Designing a nanobody for a plant Myb-like domain

This site on a Myb-like domain-containing protein from Asteroideae poses a mixed chemical problem. Its helices and an adjoining loop set greasy side chains among charged ones, so a binder has to cover nonpolar surface while giving partners to the polar groups it shields from water.

Target sequence: MASSSNWTWEQNKAFENSLVAYNNDPDRFQKIAKLLGKTVEDVKLHYQNLVDDVKAIEEGKVPLPNYKGGDAQECNKKK

Starting nanobody (VHH): QVQLVESGGGMVQPGGSLRLSCAASGFTFDGFPMSWVRRAPGKGPEWVSVITKFGALTSYADSVEGRFTISRDNAKNTLYLQMNSLKPEDTALYYCARINREGRRFIADYWGQGTQVTVSS

Structure prediction before any mutation:
């Protein structure tokens, strides 16, 4: 269980660009896998992780820090 | 040093449009998802929208879906929010936020000063 992604910046850029380019292609994950030298399973997992990240950001209501004590937390990222 | 500078706010009549911009500097802009968050008078912050590092996925709060469009231009280090069909309830201070993972959660680890949007006749 690798704790970190093995996806480089270049691979993530190509991944997202390819998601757009192959949006309606039924073989898009196979094509992306071949393009990036990844398995289809890795590509599907990466896509699901991206979708889950977007949902988590949405559901977490990623708030600005609470503005207690005269906005001290709002002006600083202590968390 | 991370800086996010929002602009493009103003006063507009209901039904009008505004385009917000957020100029980013001091970090690798395309290394992070970005969000718009707003704070209306007397209310806590409300998440508005998010966009992935390279723009492939976006999401919107139900209250703005179909009216607002988030986009980014990574070559210009700029995040955008196109706001159409504005309503009085959209009146708020709008912040550009950098999204980062901290532990098991996503946080807005940096944000700008905000730009005021006021929708009234």
């Amino acid at each position: 269980m690798a704790s970190s992604s093995n996806w480089t910046w270049e691979q993530n850029k190509a991944f997202e660009n390819s998601l757009v380019a192959y949006n309606n292609d039924p073989d898009r994950f196979q094509k992306i896998a071949k393009l990036l030298g990844k398995t289809v399973e890795d590509v599907k997992l990466h896509y699901q992780n991206l979708v889950d990240d977007v949902k988590a950001i949405e559901e977490g209501k990623v708030p600005l820090p609470n503005y207690k004590g005269g906005d001290a937390q709002e002006c600083n990222k202590k968390k | 040093q991370v800086q996010l500078v929002e602009s493009g706010g103003g006063m507009v009549q209901p039904g009008g449009s505004l385009r917000l911009s957020c100029a980013a500097s001091g970090f690798t802009f395309d290394g992070f998802p970005m969000s718009w968050v707003r704070r209306a008078p007397g209310k806590g912050p409300e998440w508005v929208s998010v966009i992935t590092k390279f723009g492939a996925l976006t999401s919107y709060a139900d209250s703005v879906e179909g009216r607002f469009t988030i986009s980014r231009d990574n070559a210009k280090n700029t995040l955008y929010l196109q706001m159409n069909s504005l309503k009085p309830e959209d009146t708020a201070l709008y912040y550009c936020a950098r999204i980062n993972r901290e532990g098991r959660r996503f946080i807005a680890d940096y944000w700008g000063q905000g730009t005021q949007v006021t929708v009234s006749s």

Numbering runs sequentially along each chain and follows no antibody scheme. Of the nanobody's three binding loops, CDR1 initially reaches target W9, CDR2 spans the helices bearing target E16 and L50, and CDR3 lies over target D53 and I57. Framework residues meet the target loop around L64 and P65.

All structures and outcomes here come from computed models assessed at the interface, and none is measured. Each candidate makes one or more swaps in the nanobody and is compared with the parent sequence, the best design up to that point.

Problem: What does A56->R + S59->N, both in CDR2, do to the starting design?

Solution: Computed binding goes down sharply. In the parent sequence, binder A56 rests against target E16 and L19 and hydrogen-bonds to E16 through its backbone, while binder S59 hydrogen-bonds to target E58. The candidate cannot be placed reliably on the target, so its contacts are unknown. Arginine may be too long for the alanine's space, but either swap could be responsible.

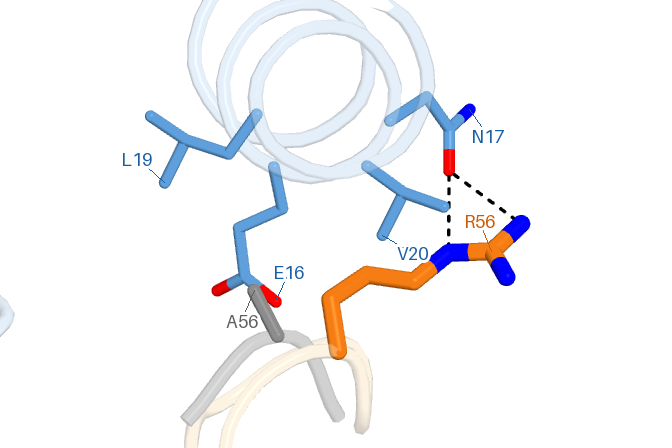
The A56->R swap, with the old side chain gray, the new one orange, and target E16, N17, L19 and V20 blue. These views use one predicted model apiece and draw its polar contacts as dashes; the discussion ignores those that don't recur across predictions.

Problem: How does another CDR2 pair, T52->I + A56->R, fare?

Solution: It ranks far lower. Binder T52 hydrogen-bonds to target E16 and leans on target L50. Isoleucine has a similar branched shape but no hydroxyl, so it cannot make that side-chain bond. With no dependable model of the complex, this possible cost cannot be separated from that of the arginine.

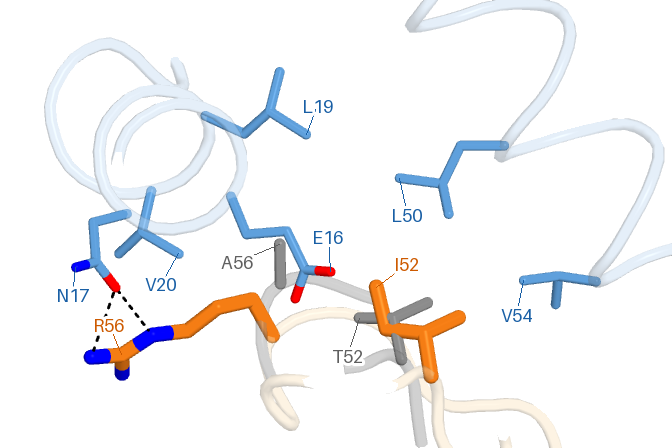
T52->I + A56->R, shown with target E16, L19, L50 and V54.

Problem: What happens with A56->R + I107->V, which involves both CDR2 and CDR3?

Solution: The pair is predicted to weaken binding greatly, and no clear binding arrangement emerges. Binder I107 only grazes target V62 and K79, so shortening it seems a mild change. R56 is common to all three candidates so far, which suggests that it fits poorly beside target E16 and L19 despite the nearby negative charge.

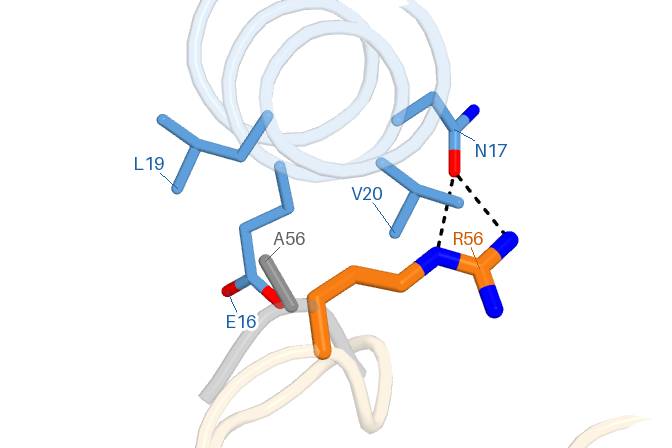
A56->R beside target E16, N17, L19 and V20.

Problem: Where does S35->R + F54->L, in CDR1 and CDR2, rank?

Solution: Far lower than the parent sequence. Binder F54 lies against target W9, N12, K13 and E16, and its backbone bonds to E16, whereas binder S35 just brushes target I57. Leucine may cover the helix less well than a flat ring, or arginine may crowd the interface. The modelled placement is too uncertain to tell.

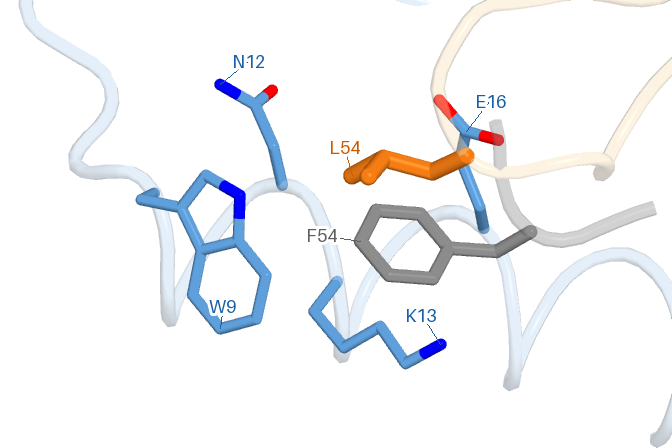
F54->L among target W9, N12, K13 and E16.

Problem: What follows from F54->N + G55->Y, at neighbouring CDR2 positions?

Solution: Computed binding drops steeply, and the nanobody finds no settled position. In the parent sequence, both residues hydrogen-bond to target E16 through their backbones. Asparagine gives up the ring beside target W9, and tyrosine restricts a backbone that glycine leaves free to turn. Either could disturb the loop.

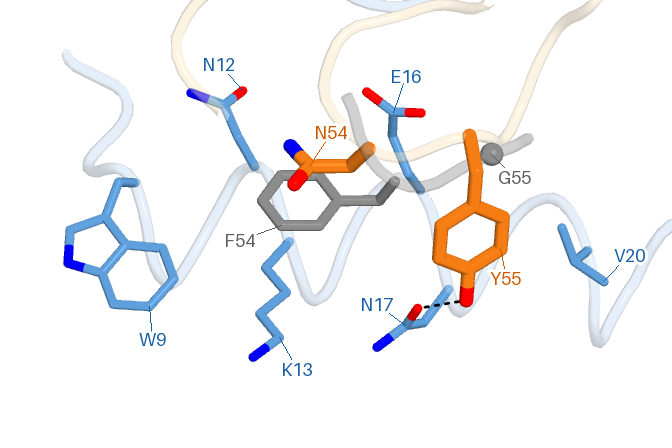
F54->N + G55->Y near target W9, N12, K13, E16, N17 and V20.

Problem: What does F54->T do by itself?

Solution: This swap is predicted to weaken binding severely. No trustworthy complex results, but here the effect belongs to one position. Threonine is small and partly polar, and it probably cannot replace the broad contact that phenylalanine makes with target W9, N12, K13 and E16.

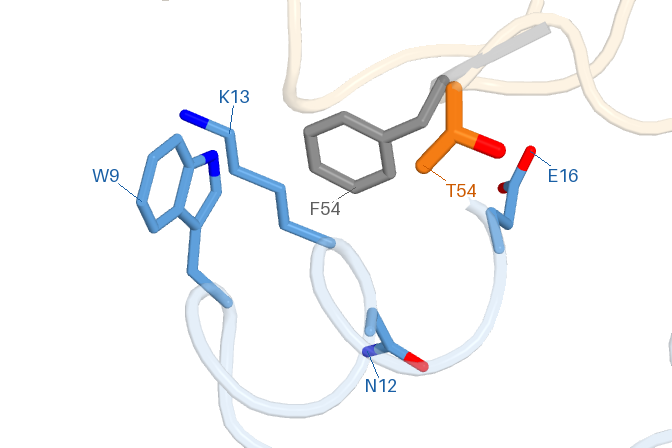
F54->T laid onto the parent sequence's pose, with target W9, N12, K13 and E16.

Problem: How does D30->S + A56->G, in CDR1 and CDR2, compare?

Solution: It ranks higher and becomes the parent sequence. Binder S30 only skims target W9, where D30 sat closer. Binder G56 keeps the backbone bond to target E16 but gives up alanine's packing against E16 and L19, and the nanobody shifts. These reduced contacts do not explain the gain. Glycine may let the loop settle more comfortably, or losing a negative charge may help near an acidic surface.

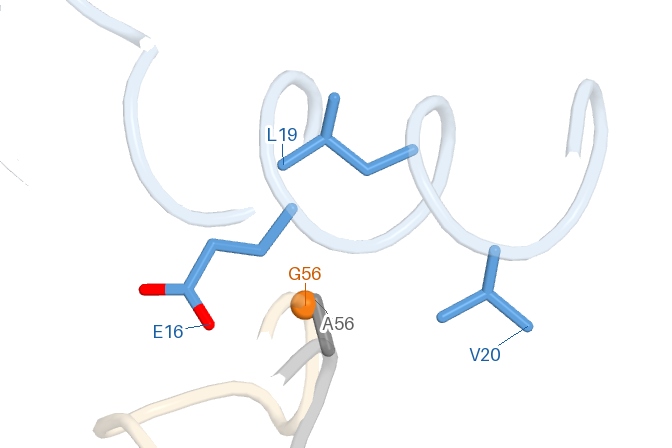
A56->G next to target E16, L19 and V20.

Problem: What is the effect of exchanging rings in CDR2 and CDR3 with F54->H + F106->W?

Solution: Computed binding goes down. Binder H54 keeps phenylalanine's neighbours and its backbone bond, and binder W106 covers target D53, A56 and I57 as F106 does. Elsewhere, binder R101 loses its salt bridge to target D53. The smaller, more polar histidine may suit the patch around target W9 less well, though its effect is not isolated.

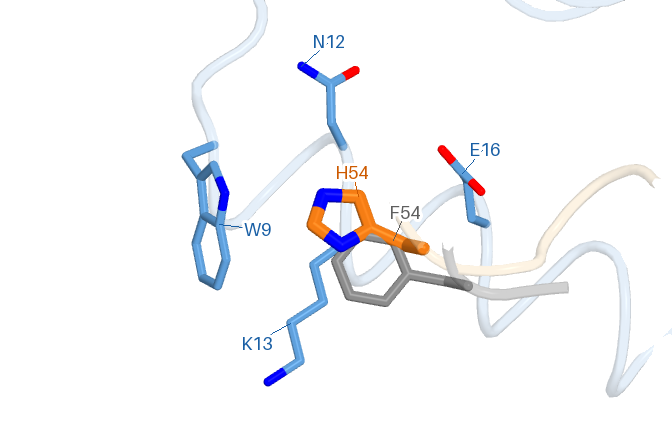
F54->H with target W9, N12, K13 and E16.

Problem: What comes of R101->K + F106->W, both in CDR3?

Solution: Together they are predicted to strengthen binding, and both are carried forward. The salt bridge from binder R101 to target D53 disappears, and K101 has no lasting target partner. Binder W106 again lies on target D53, A56 and I57, where its larger ring plausibly covers more surface, although lysine may also contribute. This result makes H54 the likelier liability in the previous candidate.

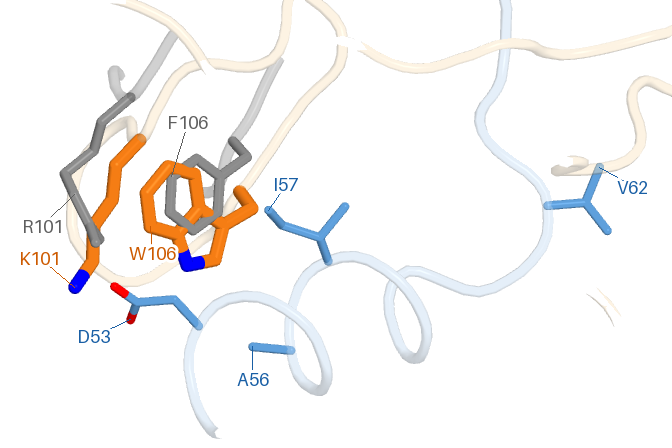
R101->K + F106->W by target D53, A56, I57 and V62.

Problem: How does T52->Y + D109->W, in CDR2 and CDR3, turn out?

Solution: The candidate ranks much lower. Binder Y52 presses on target E16, L50 and D53 and hydrogen-bonds to D53, but threonine's bond to E16 is gone and the nanobody moves. Binder position 109 makes no consistent contact before or after. A reasonable inference is that the new bond cannot repay the added bulk and the lost E16 bond, though W109 could act indirectly.

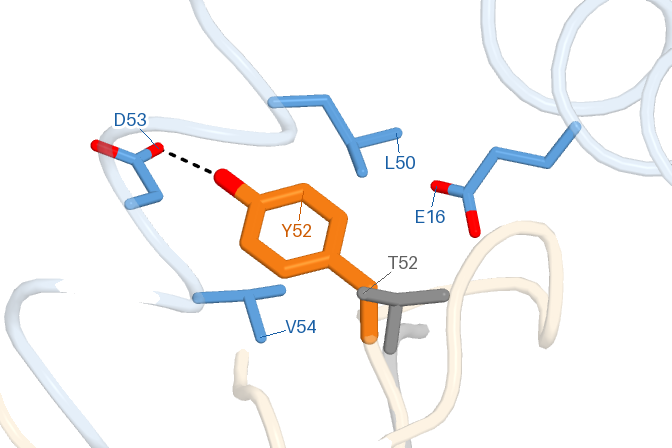
T52->Y amid target E16, L50, D53 and V54.

Problem: What does the single CDR1 swap P33->F do?

Solution: Computed binding goes up, and F33 joins the parent sequence. Proline touches only target I57, while phenylalanine keeps that contact and extends to target L50 and D53. The gain belongs to this swap, probably because the ring fills space over a largely nonpolar stretch of helix.

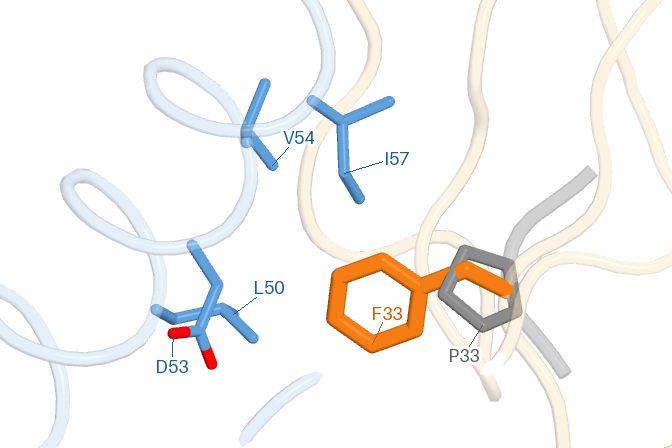
P33->F facing target L50, D53, V54 and I57.

Problem: Where does the CDR3 pair W106->F + A108->P stand?

Solution: It ranks lower. Binder F106 meets the same target D53, A56 and I57 with a smaller ring. Binder A108 lightly touches target V62, P63 and C75, and proline retains only the faint P63 contact. The nanobody shifts, and a salt bridge forms between binder K101 and target D53. Reduced ring area or a stiffer loop may outweigh that bridge.

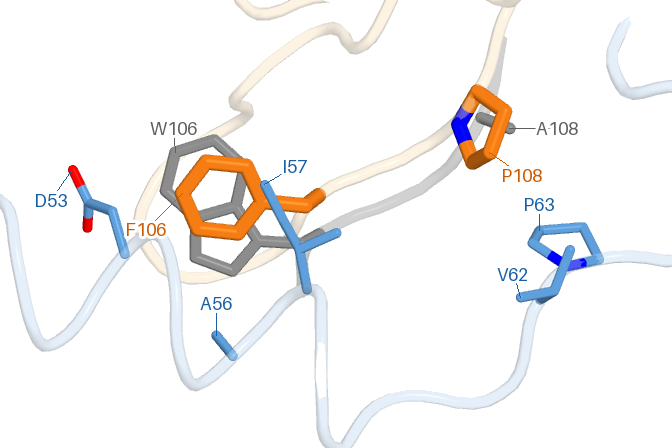
W106->F + A108->P with target D53, A56, I57, V62 and P63.

Problem: What results from T52->H + F54->Y in CDR2?

Solution: Predicted binding weakens greatly, leaving no credible arrangement to inspect. Histidine puts a ring where the compact binder T52 sits between target E16 and L50, and tyrosine adds a hydroxyl to the ring beside target W9. Crowding at position 52 would agree with the Y52 candidate, but either swap could do the damage.

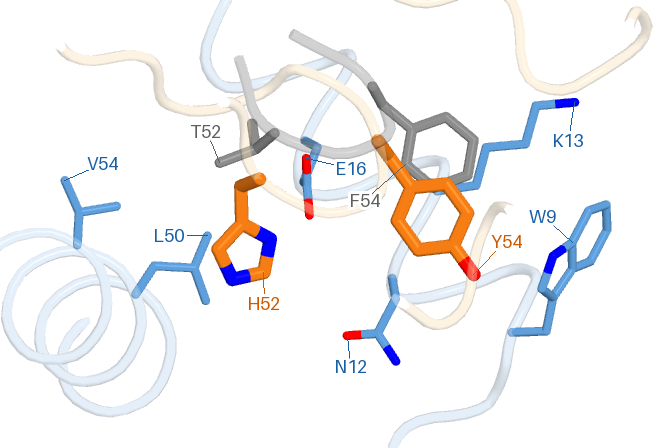
T52->H + F54->Y alongside target W9, N12, K13, E16, L50 and V54.

Problem: How does the design respond to S35->M + W106->V, in CDR1 and CDR3?

Solution: Its computed binding goes down. Binder V106 keeps target I57 and reaches target V62, but leaves target D53 and A56. Binder M35 gains only glancing contact with target I57 and L64, where serine has no steady partner. The nanobody repositions, and its K101 again pairs with target D53. The loss of aromatic coverage is a plausible cause, although methionine may share the blame.

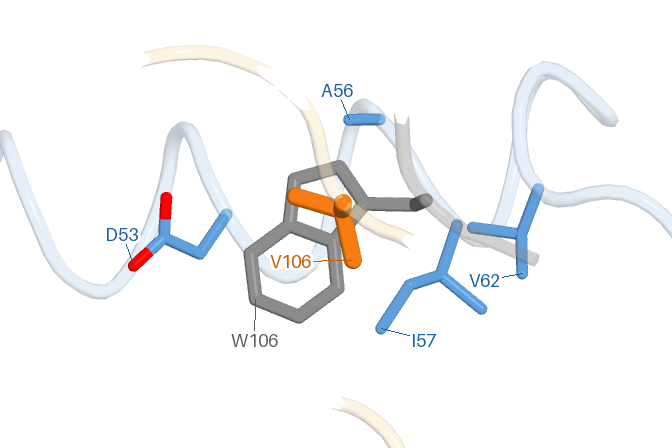
W106->V near target D53, A56, I57 and V62.

Problem: What about G55->I alone, in CDR2?

Solution: It ranks far below the parent sequence. The backbone bond to target E16 survives, so the contacts offer no direct explanation, but the nanobody's placement changes. Glycine can adopt backbone angles that branched isoleucine resists, and this loop may depend on that freedom.

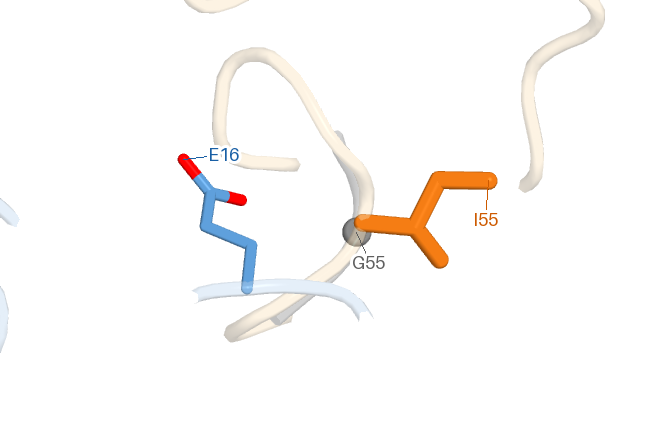
G55->I beside target E16.

Problem: What is the outcome of F33->S + Y110->A, in CDR1 and CDR3?

Solution: These swaps are predicted to weaken binding. Binder S33 loses the ring's contacts with target L50, D53 and I57, while binder position 110 has no persistent contact in either form. The loss probably comes from position 33, in keeping with the gain from P33->F alone.

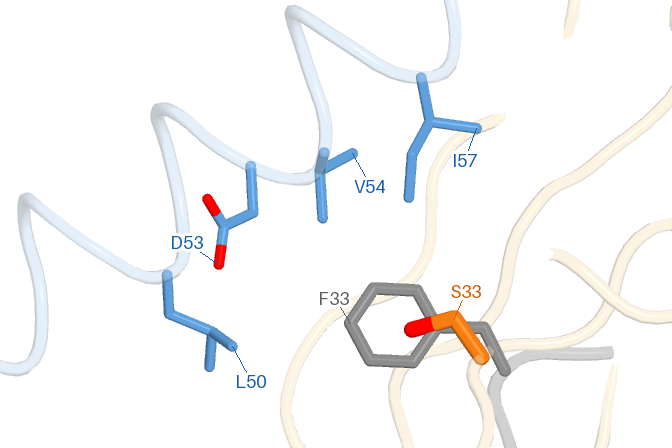
F33->S with target L50, D53, V54 and I57.

The best design overall carries D30->S + P33->F + A56->G + R101->K + F106->W. It ranks far higher than the starting nanobody, and its interface is predicted with confidence.

Final sequence: QVQLVESGGGMVQPGGSLRLSCAASGFTFSGFFMSWVRRAPGKGPEWVSVITKFGGLTSYADSVEGRFTISRDNAKNTLYLQMNSLKPEDTALYYCARINKEGRRWIADYWGQGTQVTVSS

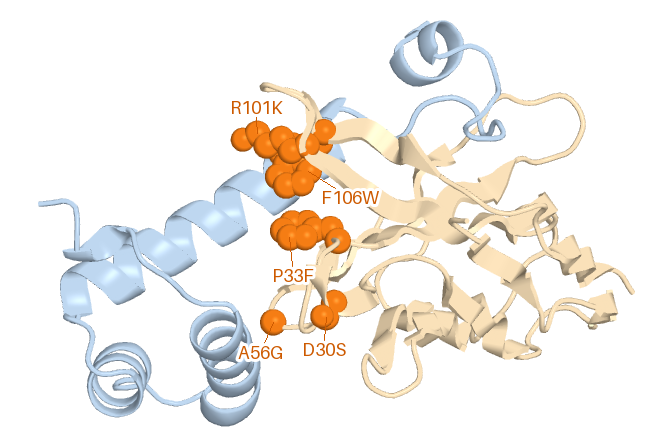
The whole final complex, with the target pale blue, the nanobody pale orange, and side chains that differ from the start as orange spheres.

For this target, the predictions favor a compact CDR2 that hydrogen-bonds to target E16 through the hydroxyl of binder T52 and the backbones of binder F54, G55 and G56. They also favor aromatic rings against the helices: binder F54 by target W9, binder F33 over target L50, D53 and I57, and binder W106 over target D53, A56 and I57. Single swaps support F33, F54 and G55, while the evidence for T52, G56 and W106 comes from paired swaps.

Around this core, the final model has nonpolar binder V50, L57 and I99 on the helix bearing target I57, and framework P45 and W111 on the loop around target L64. Binder S30 and S59 hydrogen-bond to target W9 and E58, respectively. None of these is tested alone.

The predictions argue against bulky residues at binder positions 52, 55 and 56, against replacing F54, and against shrinking the rings at 33 and 106. A salt bridge to target D53 appears dispensable, and the favored design covers that helix with broad rings while keeping the side chains at 52, 55 and 56 small.